Mutating a nanobody against a winged helix-turn-helix domain

A tryptophan projects from a helix of the target, a winged helix-turn-helix domain-containing protein from Amycolatopsis, with a proline and an arginine nearby. The binder is a nanobody of 119 residues. All structures and outcomes here are computed rather than measured, and real binding may differ.

Target sequence: MTDVIERTPSQEPVVRVQGLEMNLRTGKVRLRGEAVHLTPTEFRLLRMLMLNPNRVSPGWLLERALGGDSRKVRFYVGRLRRKLGDRHHVLIRTAHGAGYRLAGRTASP

Starting nanobody: QVQLVESGGGLVQAGGSLRLSCAASGYTISNLNFGWYRQAPGKERELVAGILDSGSITYYADSVKGRFTISRDNAKNTVYLQMNSLKPEDTAVYYCAAVDSRGSGGSYWGQGTQVTVSS

Predicted complex (target, then binder):
């Protein structure tokens, strides 16, 4: 069973990708059912990635989530990876020269 | 193999307009994120505008916001940069760059086109 990001019910402010679940209203995040504490900055970055699932989010897009400082993207991706237990970079993948991608199965294809 | 060719550069008076084109071949642009970059002599290359493969999200550097418009025409396999109200500080070589939006391909750059804005 594959989560479909664009098909989240309109009454639920919840986005799901792989084992991640994010409540857009409360800011609560879970990974495979376990709560994950994110700072507001980490939340905004993860939100951007989760709203463009399995597609490269360019650095310039992610910079907007971080207030326009390009140096912060790499730093906060690193922090997200650590908090999500993604030490092998298989959940958040680097697309060298292009940005980052939240890996996940698409629901339809 | 994706090849990108820019055109539309040239000499223009301050306050004038130019439209740059980036024609892609060897691949459909429907799965490419694009950026227009510029580099003035002695300066680092900077992103001035970006557009996602969907076309729904665009980016503009503060220095060009309100004056430049990036767009894409998938039927013509081409990305555009409309540059209005040009200033001498817009003088640079402009590059079109693309990256595969699915994470499986590389990045691609055009050869650049010169834009010179005279005062």
């Amino acid at each position: 069973m594959t989560d479909v990001i664009e098909r989240t019910p309109s009454q639920e402010p919840v986005v799901r990708v792989q084992g991640l679940e994010m409540n857009l209203r409360t800011g609560k995040v879970r990974l495979r059912g376990e709560a994950v504490h994110l700072t507001p900055t980490e939340f905004r970055l993860l939100r951007m990635l989760m709203l463009n699932p399995n597609r490269v989010s360019p650095g310039w897009l992610l910079e907007r989530a971080l207030g326009g400082d390009s140096r912060k993207v790499r730093f906060y991706v690193g922090r997200l990876r650590r908090k999500l237990g993604d030490r092998h970079h298989v959940l958040i993948r680097t697309a060298h020269g292009a940005g980052y991608r939240l890996a996940g199965r698409t629901a339809s294809p | 193999q994706v090849q990108l060719v820019e055109s539309g550069g040239g000499l223009v008076q301050a306050g004038g307009s130019l439209r740059l084109s980036c024609a892609a071949s060897g691949y459909t642009i429907s799965n490419l994120n694009f950026g227009w970059y510029r580099q003035a002599p002695g300066k680092e290359r900077e992103l001035v505008a970006g557009i996602l493969d969907s076309g729904s999200i665009t980016y503009y550097a503060d220095s060009v916001k309100g004056r430049f418009t990036i767009s894409r025409d998938n039927a013509k396999n081409t990305v555009y940069l409309q540059m209005n109200s040009l200033k001498p500080e817009d003088t640079a070589v402009y590059y079109c760059a693309a990256v595969d939006s699915r994470g499986s391909g590389g990045s691609y750059w055009g050869q650049g086109t010169q834009v010179t804005v005279s005062s």

Numbering is sequential along each chain, not by an antibody scheme. Target residues are identified as such, and all others are the binder's. Each variant is made from the running best, initially the starting nanobody.

Problem 1. Ser101 in CDR3 hydrogen-bonds to target Arg55 and pairs backbone to backbone with target Val56. Up, down or flat: how does Ser101Asp affect predicted binding?

Solution. Down, sharply. The variant has no reliable pose. Although a carboxylate seems a natural partner for arginine, it may fit poorly where the two backbones meet.

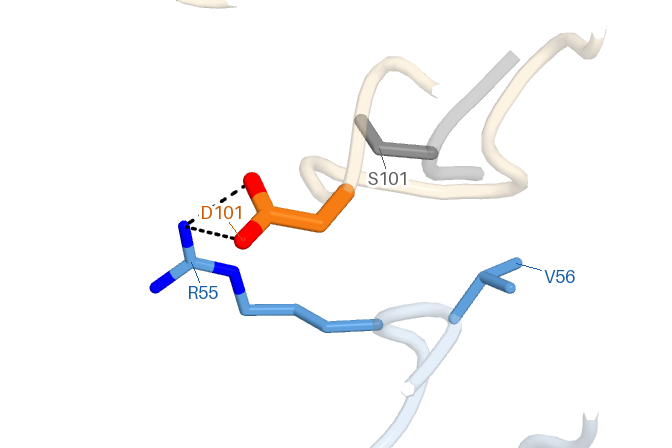
Ser101Asp beside target Arg55 and Val56, with the old side chain gray, the new one orange and target residues blue. The close-ups each come from a single predicted structure, whose polar contacts are dashed; the text counts only contacts that most of the models share.

Problem 2. Asn31 in CDR1 also hydrogen-bonds to target Arg55. If Asn31Arg were made, would binding suffer?

Solution. Yes, predicted binding would suffer. The binder's placement becomes uncertain, plausibly because a hydrogen-bond acceptor gives way to a positive charge facing another.

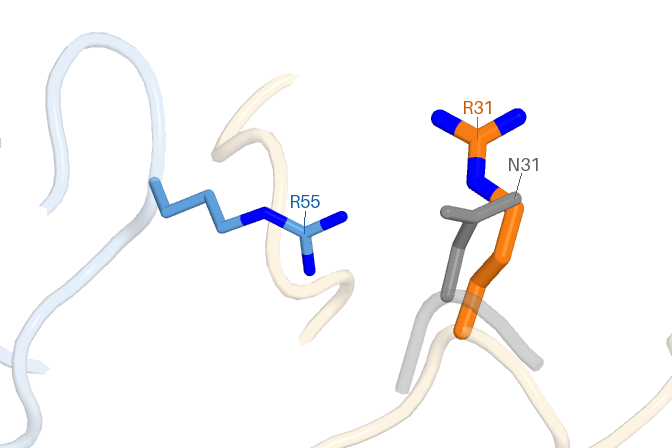
Asn31Arg with target Arg55.

Problem 3. Leu52 in CDR2 rests against target Pro58 and Trp60. Does Leu52Val give better affinity than the running best?

Solution. No, poorer predicted affinity. Valine keeps the tryptophan contact but loses the proline, and the binder shifts, taking Arg102 away from target Arg55. The shorter side chain probably cannot span both rings.

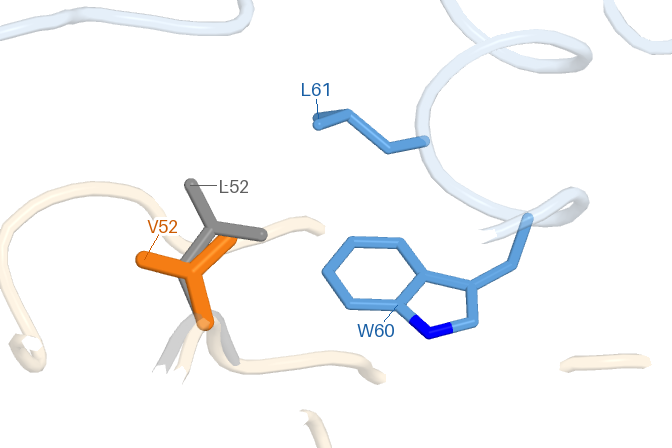
Leu52Val with target Trp60 and Leu61, the old binder laid onto the new pose.

Problem 4. Asn33 in CDR1 hydrogen-bonds to the backbone of target Val56 and touches target Pro58. In which direction does Asn33Trp move binding?

Solution. Downward: modelled binding deteriorates greatly. No convincing complex emerges, suggesting that there is too little room for an indole ring.

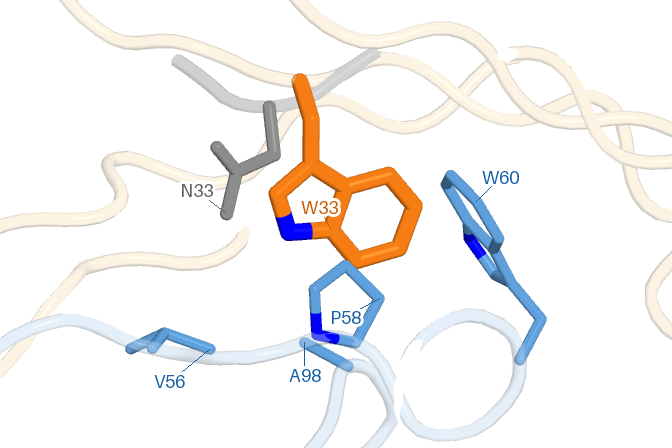
Asn33Trp with target Val56, Pro58, Trp60 and Ala98.

Problem 5. Arg102 in CDR3 lies against target Arg55 despite their like charges. Does Arg102Tyr enhance binding?

Solution. No, it reduces predicted binding. Removing the apparent repulsion leaves the pose in doubt. Arginines can stack on each other, and that packing may outweigh the electrostatic cost.

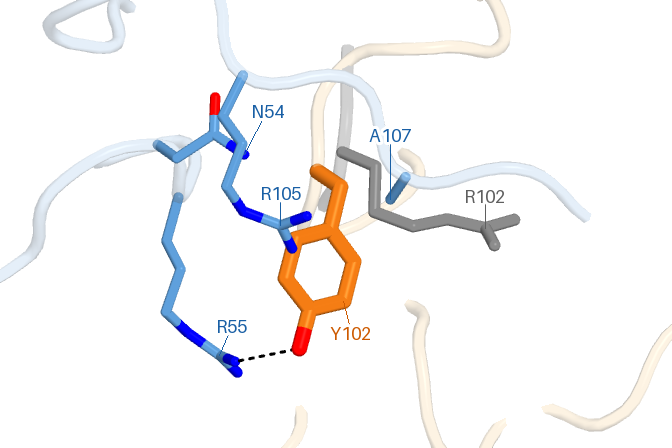
Arg102Tyr with target Asn54, Arg55, Arg105 and Ala107.

Problem 6. Ser101Glu replaces the serine bonded to target Arg55 and Val56. What is the expected affinity change?

Solution. A decrease. As with aspartate, the binder finds no dependable placement. Acids of both lengths lose, so this position seems to prefer a small, neutral side chain.

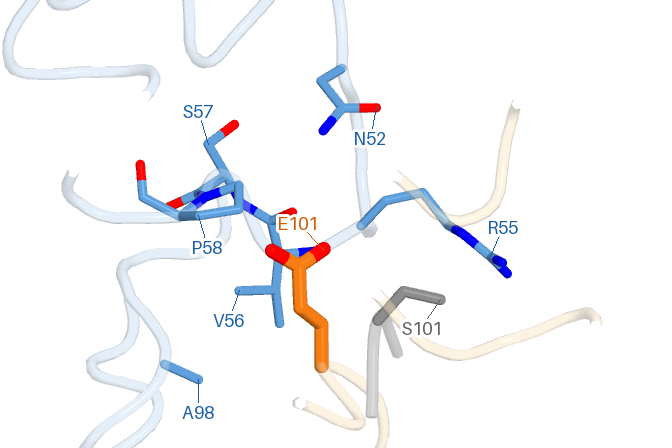
Ser101Glu laid onto the earlier design's pose, near target Arg55, Val56 and Pro58.

Problem 7. Ile51 in CDR2 only grazes target Trp60. Does Ile51Leu send predicted binding up or down, or leave it flat?

Solution. Far down. The pose is unresolved, which so slight a contact does not explain. Branching at the beta carbon, which leucine lacks, may help support CDR2.

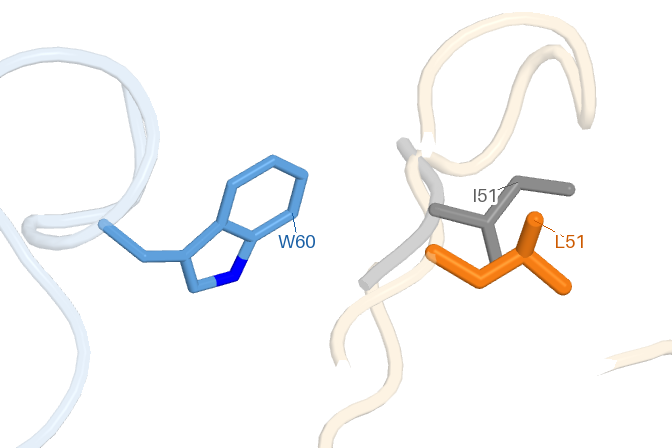
Ile51Leu with target Trp60.

Problem 8. Asn33Ser shortens the side chain that meets target Pro58 and the backbone of target Val56. Would binding suffer?

Solution. No, predicted binding would actually improve, and this variant becomes the running best. Serine gives up the hydrogen bond and only brushes the proline, while Ser101 gains packing against target Arg55. A smaller residue may let CDR3 settle more snugly.

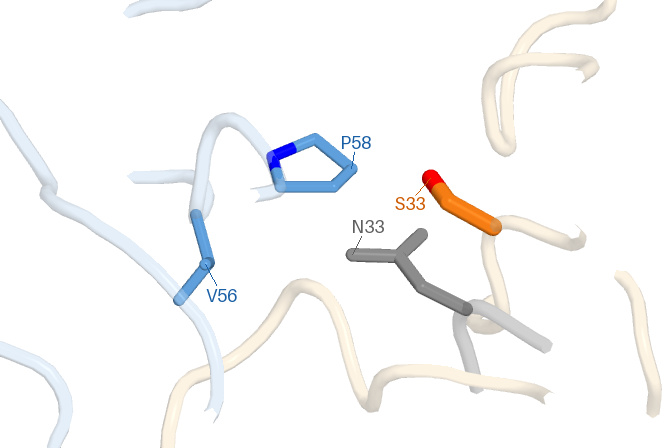
Asn33Ser with target Val56 and Pro58.

Problem 9. Asp53 in CDR2 forms a salt bridge with target Arg55. Does Asp53His give better affinity than the running best?

Solution. Yes, better predicted affinity, and the mutation is kept alongside Asn33Ser. Histidine lies against the arginine and hydrogen-bonds to target Asn52, which Leu52 now touches too. A flat, polar ring offering both kinds of contact is apparently worth more here than the charge pair.

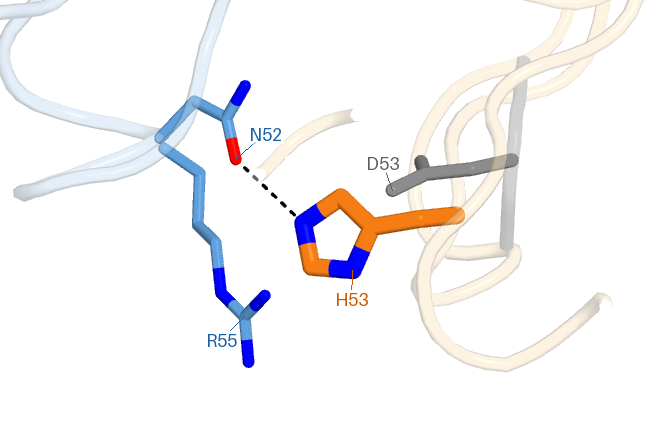
Asp53His with target Asn52 and Arg55.

Problem 10. Val99 in CDR3 sits against target Ala98. In which direction does Val99Leu move binding?

Solution. Steeply downward, in the prediction. Leucine reaches target Val56 and Pro58 as well, but the binder moves and His53 loses its bond to target Asn52. The extra bulk probably wedges the surfaces out of register.

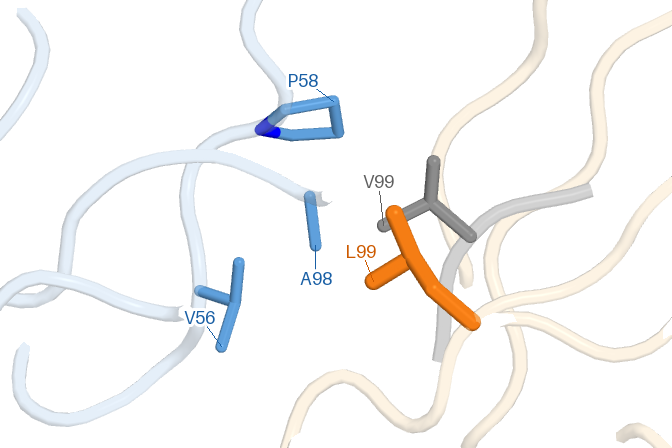
Val99Leu with target Val56, Pro58 and Ala98.

Problem 11. Gly106 in CDR3 lightly touches target Ala98. Does Gly106Leu enhance binding?

Solution. No, it reduces computed binding. Leucine finds no consistent partner, although Val99 gains contact with target Val56. The loop may be giving up glycine's flexibility for little return.

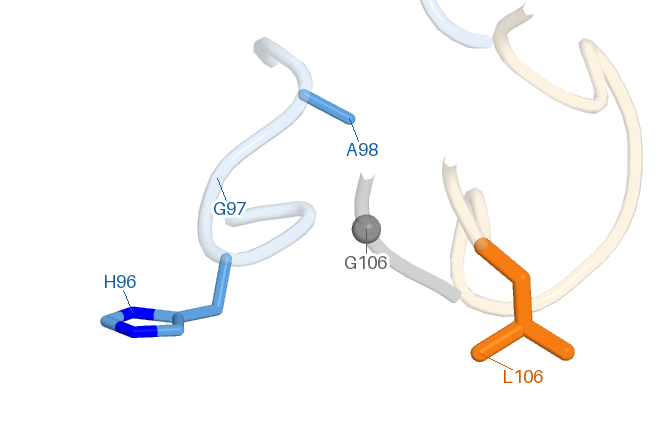
Gly106Leu with target His96, Gly97 and Ala98.

Problem 12. Gly106Asn puts a polar side chain at that same spot beside target Ala98. What is the expected affinity change?

Solution. A decrease. Asparagine also makes no lasting contact. With greasy and polar replacements both losing, the likely need is for glycine's small size or backbone freedom.

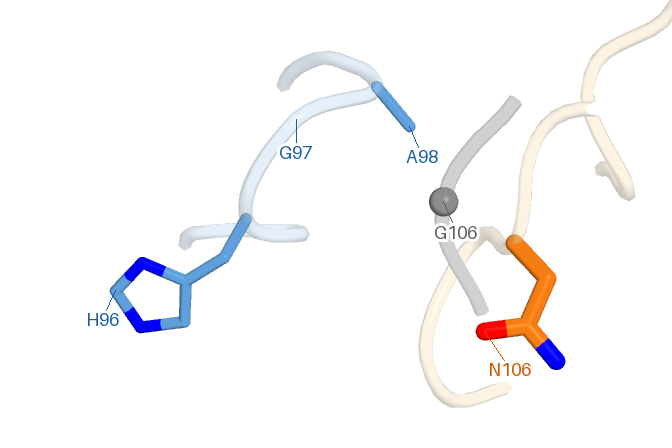
Gly106Asn with target His96, Gly97 and Ala98.

Problem 13. Ile57 in CDR2 leans on target Leu61, and Gly106 skims target Ala98. Up, down or flat: how does Ile57Thr/Gly106Lys affect predicted binding?

Solution. Down, by a wide margin. Threonine scarcely reaches the leucine, and lysine has no stable partner. The binder shifts, and both Leu52 and His53 lose their contacts with target Asn52. Lost hydrophobic packing and the missing glycine could each contribute, but this variant cannot separate them.

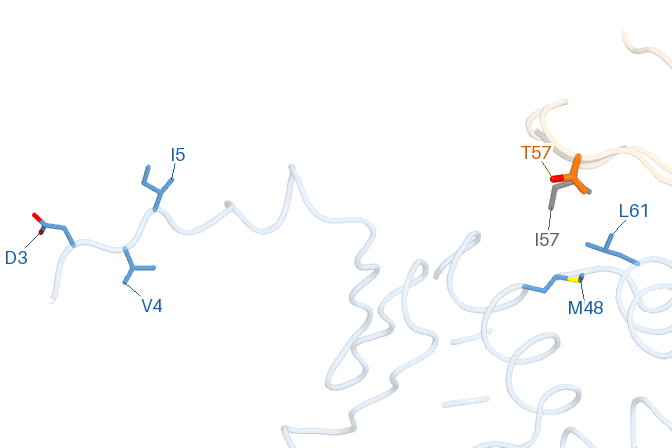
Ile57Thr with target Asp3, Val4, Ile5, Met48 and Leu61.

Problem 14. Ser33 makes only glancing contact with target Pro58. If Ser33Leu were made, would binding suffer?

Solution. Yes, predicted binding would suffer badly. There is no trustworthy pose, just as with tryptophan here, which again points to a cramped space.

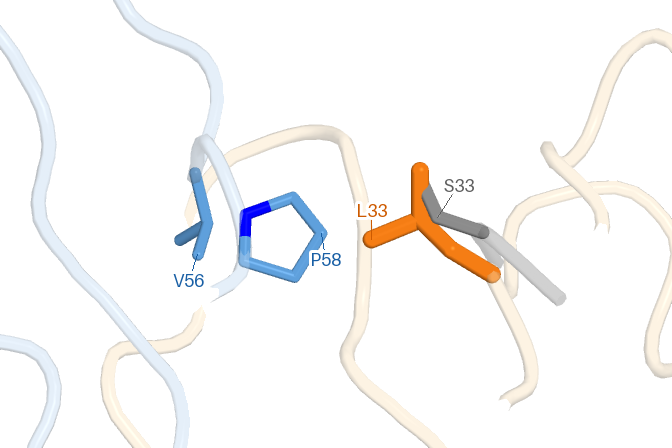
Ser33Leu with target Val56 and Pro58.

Problem 15. Gly50 in CDR2 is just within reach of target Trp60. Does Gly50Ser give better affinity than the running best?

Solution. No, poorer modelled affinity. Serine hydrogen-bonds to the tryptophan, Tyr37 and Val99 close in on that ring, and Tyr59 bonds to target Arg64. However, the altered pose breaks the bond from His53 to target Asn52 and parts Ile57 from target Leu61. Glycine probably leaves room for the tryptophan without disturbing those contacts.

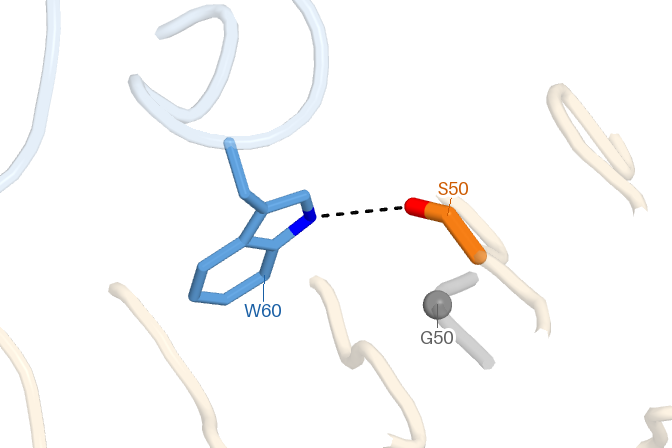
Gly50Ser with target Trp60.

Problem 16. Gly103 in CDR3 brushes target Val56 and Ala95. In which direction does Gly103Arg move binding?

Solution. Downward: predicted binding deteriorates. Arginine touches the same residues just as faintly, so the contacts do not explain the loss.

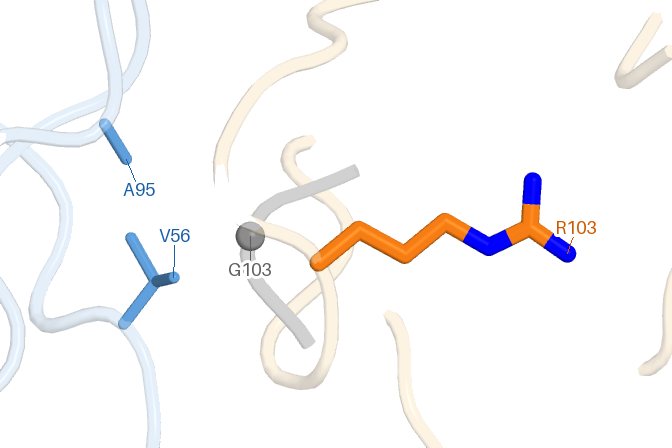
Gly103Arg with target Val56 and Ala95.

Problem 17. Ser33Ala removes the hydroxyl from the residue grazing target Pro58. Does it enhance binding?

Solution. No, it reduces predicted binding. Alanine still grazes the proline, and Tyr59 gains a hydrogen bond to target Arg64, but His53 loses its bond to target Asn52. Small size alone seems insufficient, and the hydroxyl may help indirectly.

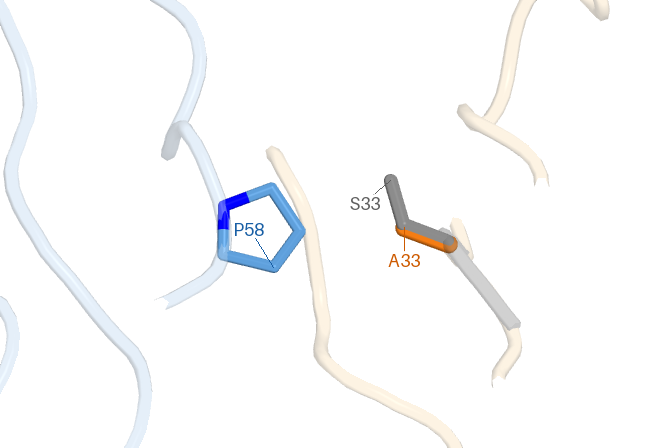
Ser33Ala with target Pro58.

Problem 18. Ile51 has marginal contact with target Trp60, as does Gly105 in CDR3 with target His96 and Ala98. What is the expected affinity change for Ile51Val/Gly105Asp?

Solution. An increase, and both mutations join the running best. Aspartate nestles against target His96 and hydrogen-bonds to its backbone, while Gly106 adds a backbone-to-backbone bond with the same residue. Valine retains beta branching and the faint tryptophan contact. The new bonds suggest a better anchored CDR3, but neither mutation is tested alone, so the credit belongs to the pair.

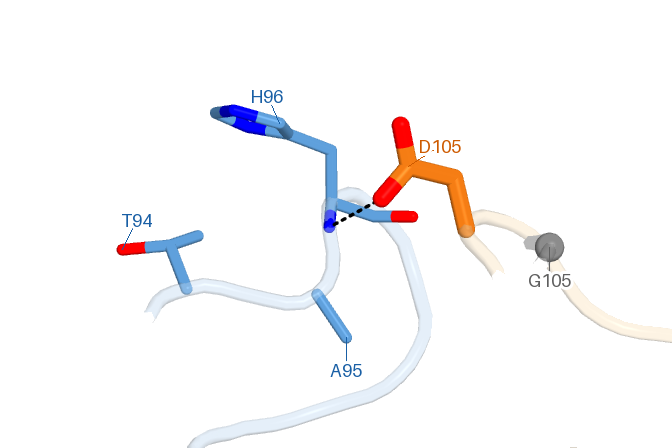
Gly105Asp with target Thr94, Ala95 and His96.

Problem 19. Phe34 in CDR1 skims target Trp60, and Leu52 now rests on target Asn52 and Pro58. Up, down or flat: how does Phe34Val/Leu52Ile affect predicted binding?

Solution. Roughly flat, so the running best stands. Val34 still skims the tryptophan, while Ile52 keeps the proline and trades target Asn52 for target Trp60. This may be an even exchange, or the two mutations may offset each other.

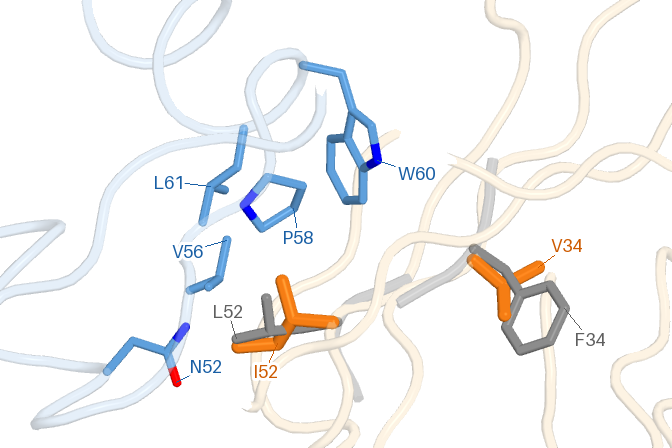
Phe34Val/Leu52Ile with target Asn52, Val56, Pro58, Trp60 and Leu61.

The best design overall is Asn33Ser/Ile51Val/Asp53His/Gly105Asp. It is predicted to bind far better than the starting nanobody, and its interface is modelled with confidence.

Final sequence: QVQLVESGGGLVQAGGSLRLSCAASGYTISNLSFGWYRQAPGKERELVAGVLHSGSITYYADSVKGRFTISRDNAKNTVYLQMNSLKPEDTAVYYCAAVDSRGSDGSYWGQGTQVTVSS

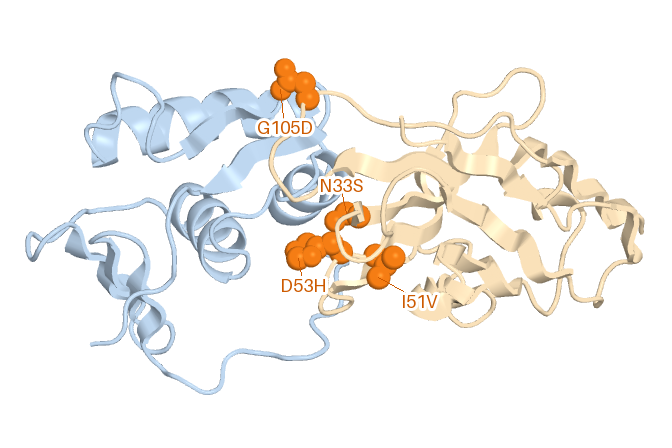
The whole final complex, with the target pale blue, the binder pale orange and the side chains that differ from the start as orange spheres.

The predictions favor a binder that surrounds target Arg55 with hydrogen bonds and packing: neutral, polar Asn31 and Ser101, the ring of His53, and Arg102. Opposite charge is no advantage there, since acids at 53 and 101 do less well. Target Pro58, Trp60 and Leu61 call for hydrophobic cover of the appropriate size, supplied by Leu47, Leu52, Ile57, Tyr59 and Val99.

Hydrogen bonds to the target's backbone complete the modelled interface. Ser101 pairs with target Val56, and Asp105 and Gly106 hold target His96. In the final complex, Ser56 and Thr58 also pair with target Arg7 and Ile5, respectively, though no variant tests them directly.

The predictions also favor restraint in size: a small, polar serine at 33, valine at 99, a beta-branched residue at 51, and glycine at 50, 103 and 106. They argue against bulk at 33 or 99, a positive charge at 31, tyrosine in place of Arg102, and shortening Leu52. On this target, an added contact seems to help only when the rest of the binder can stay seated.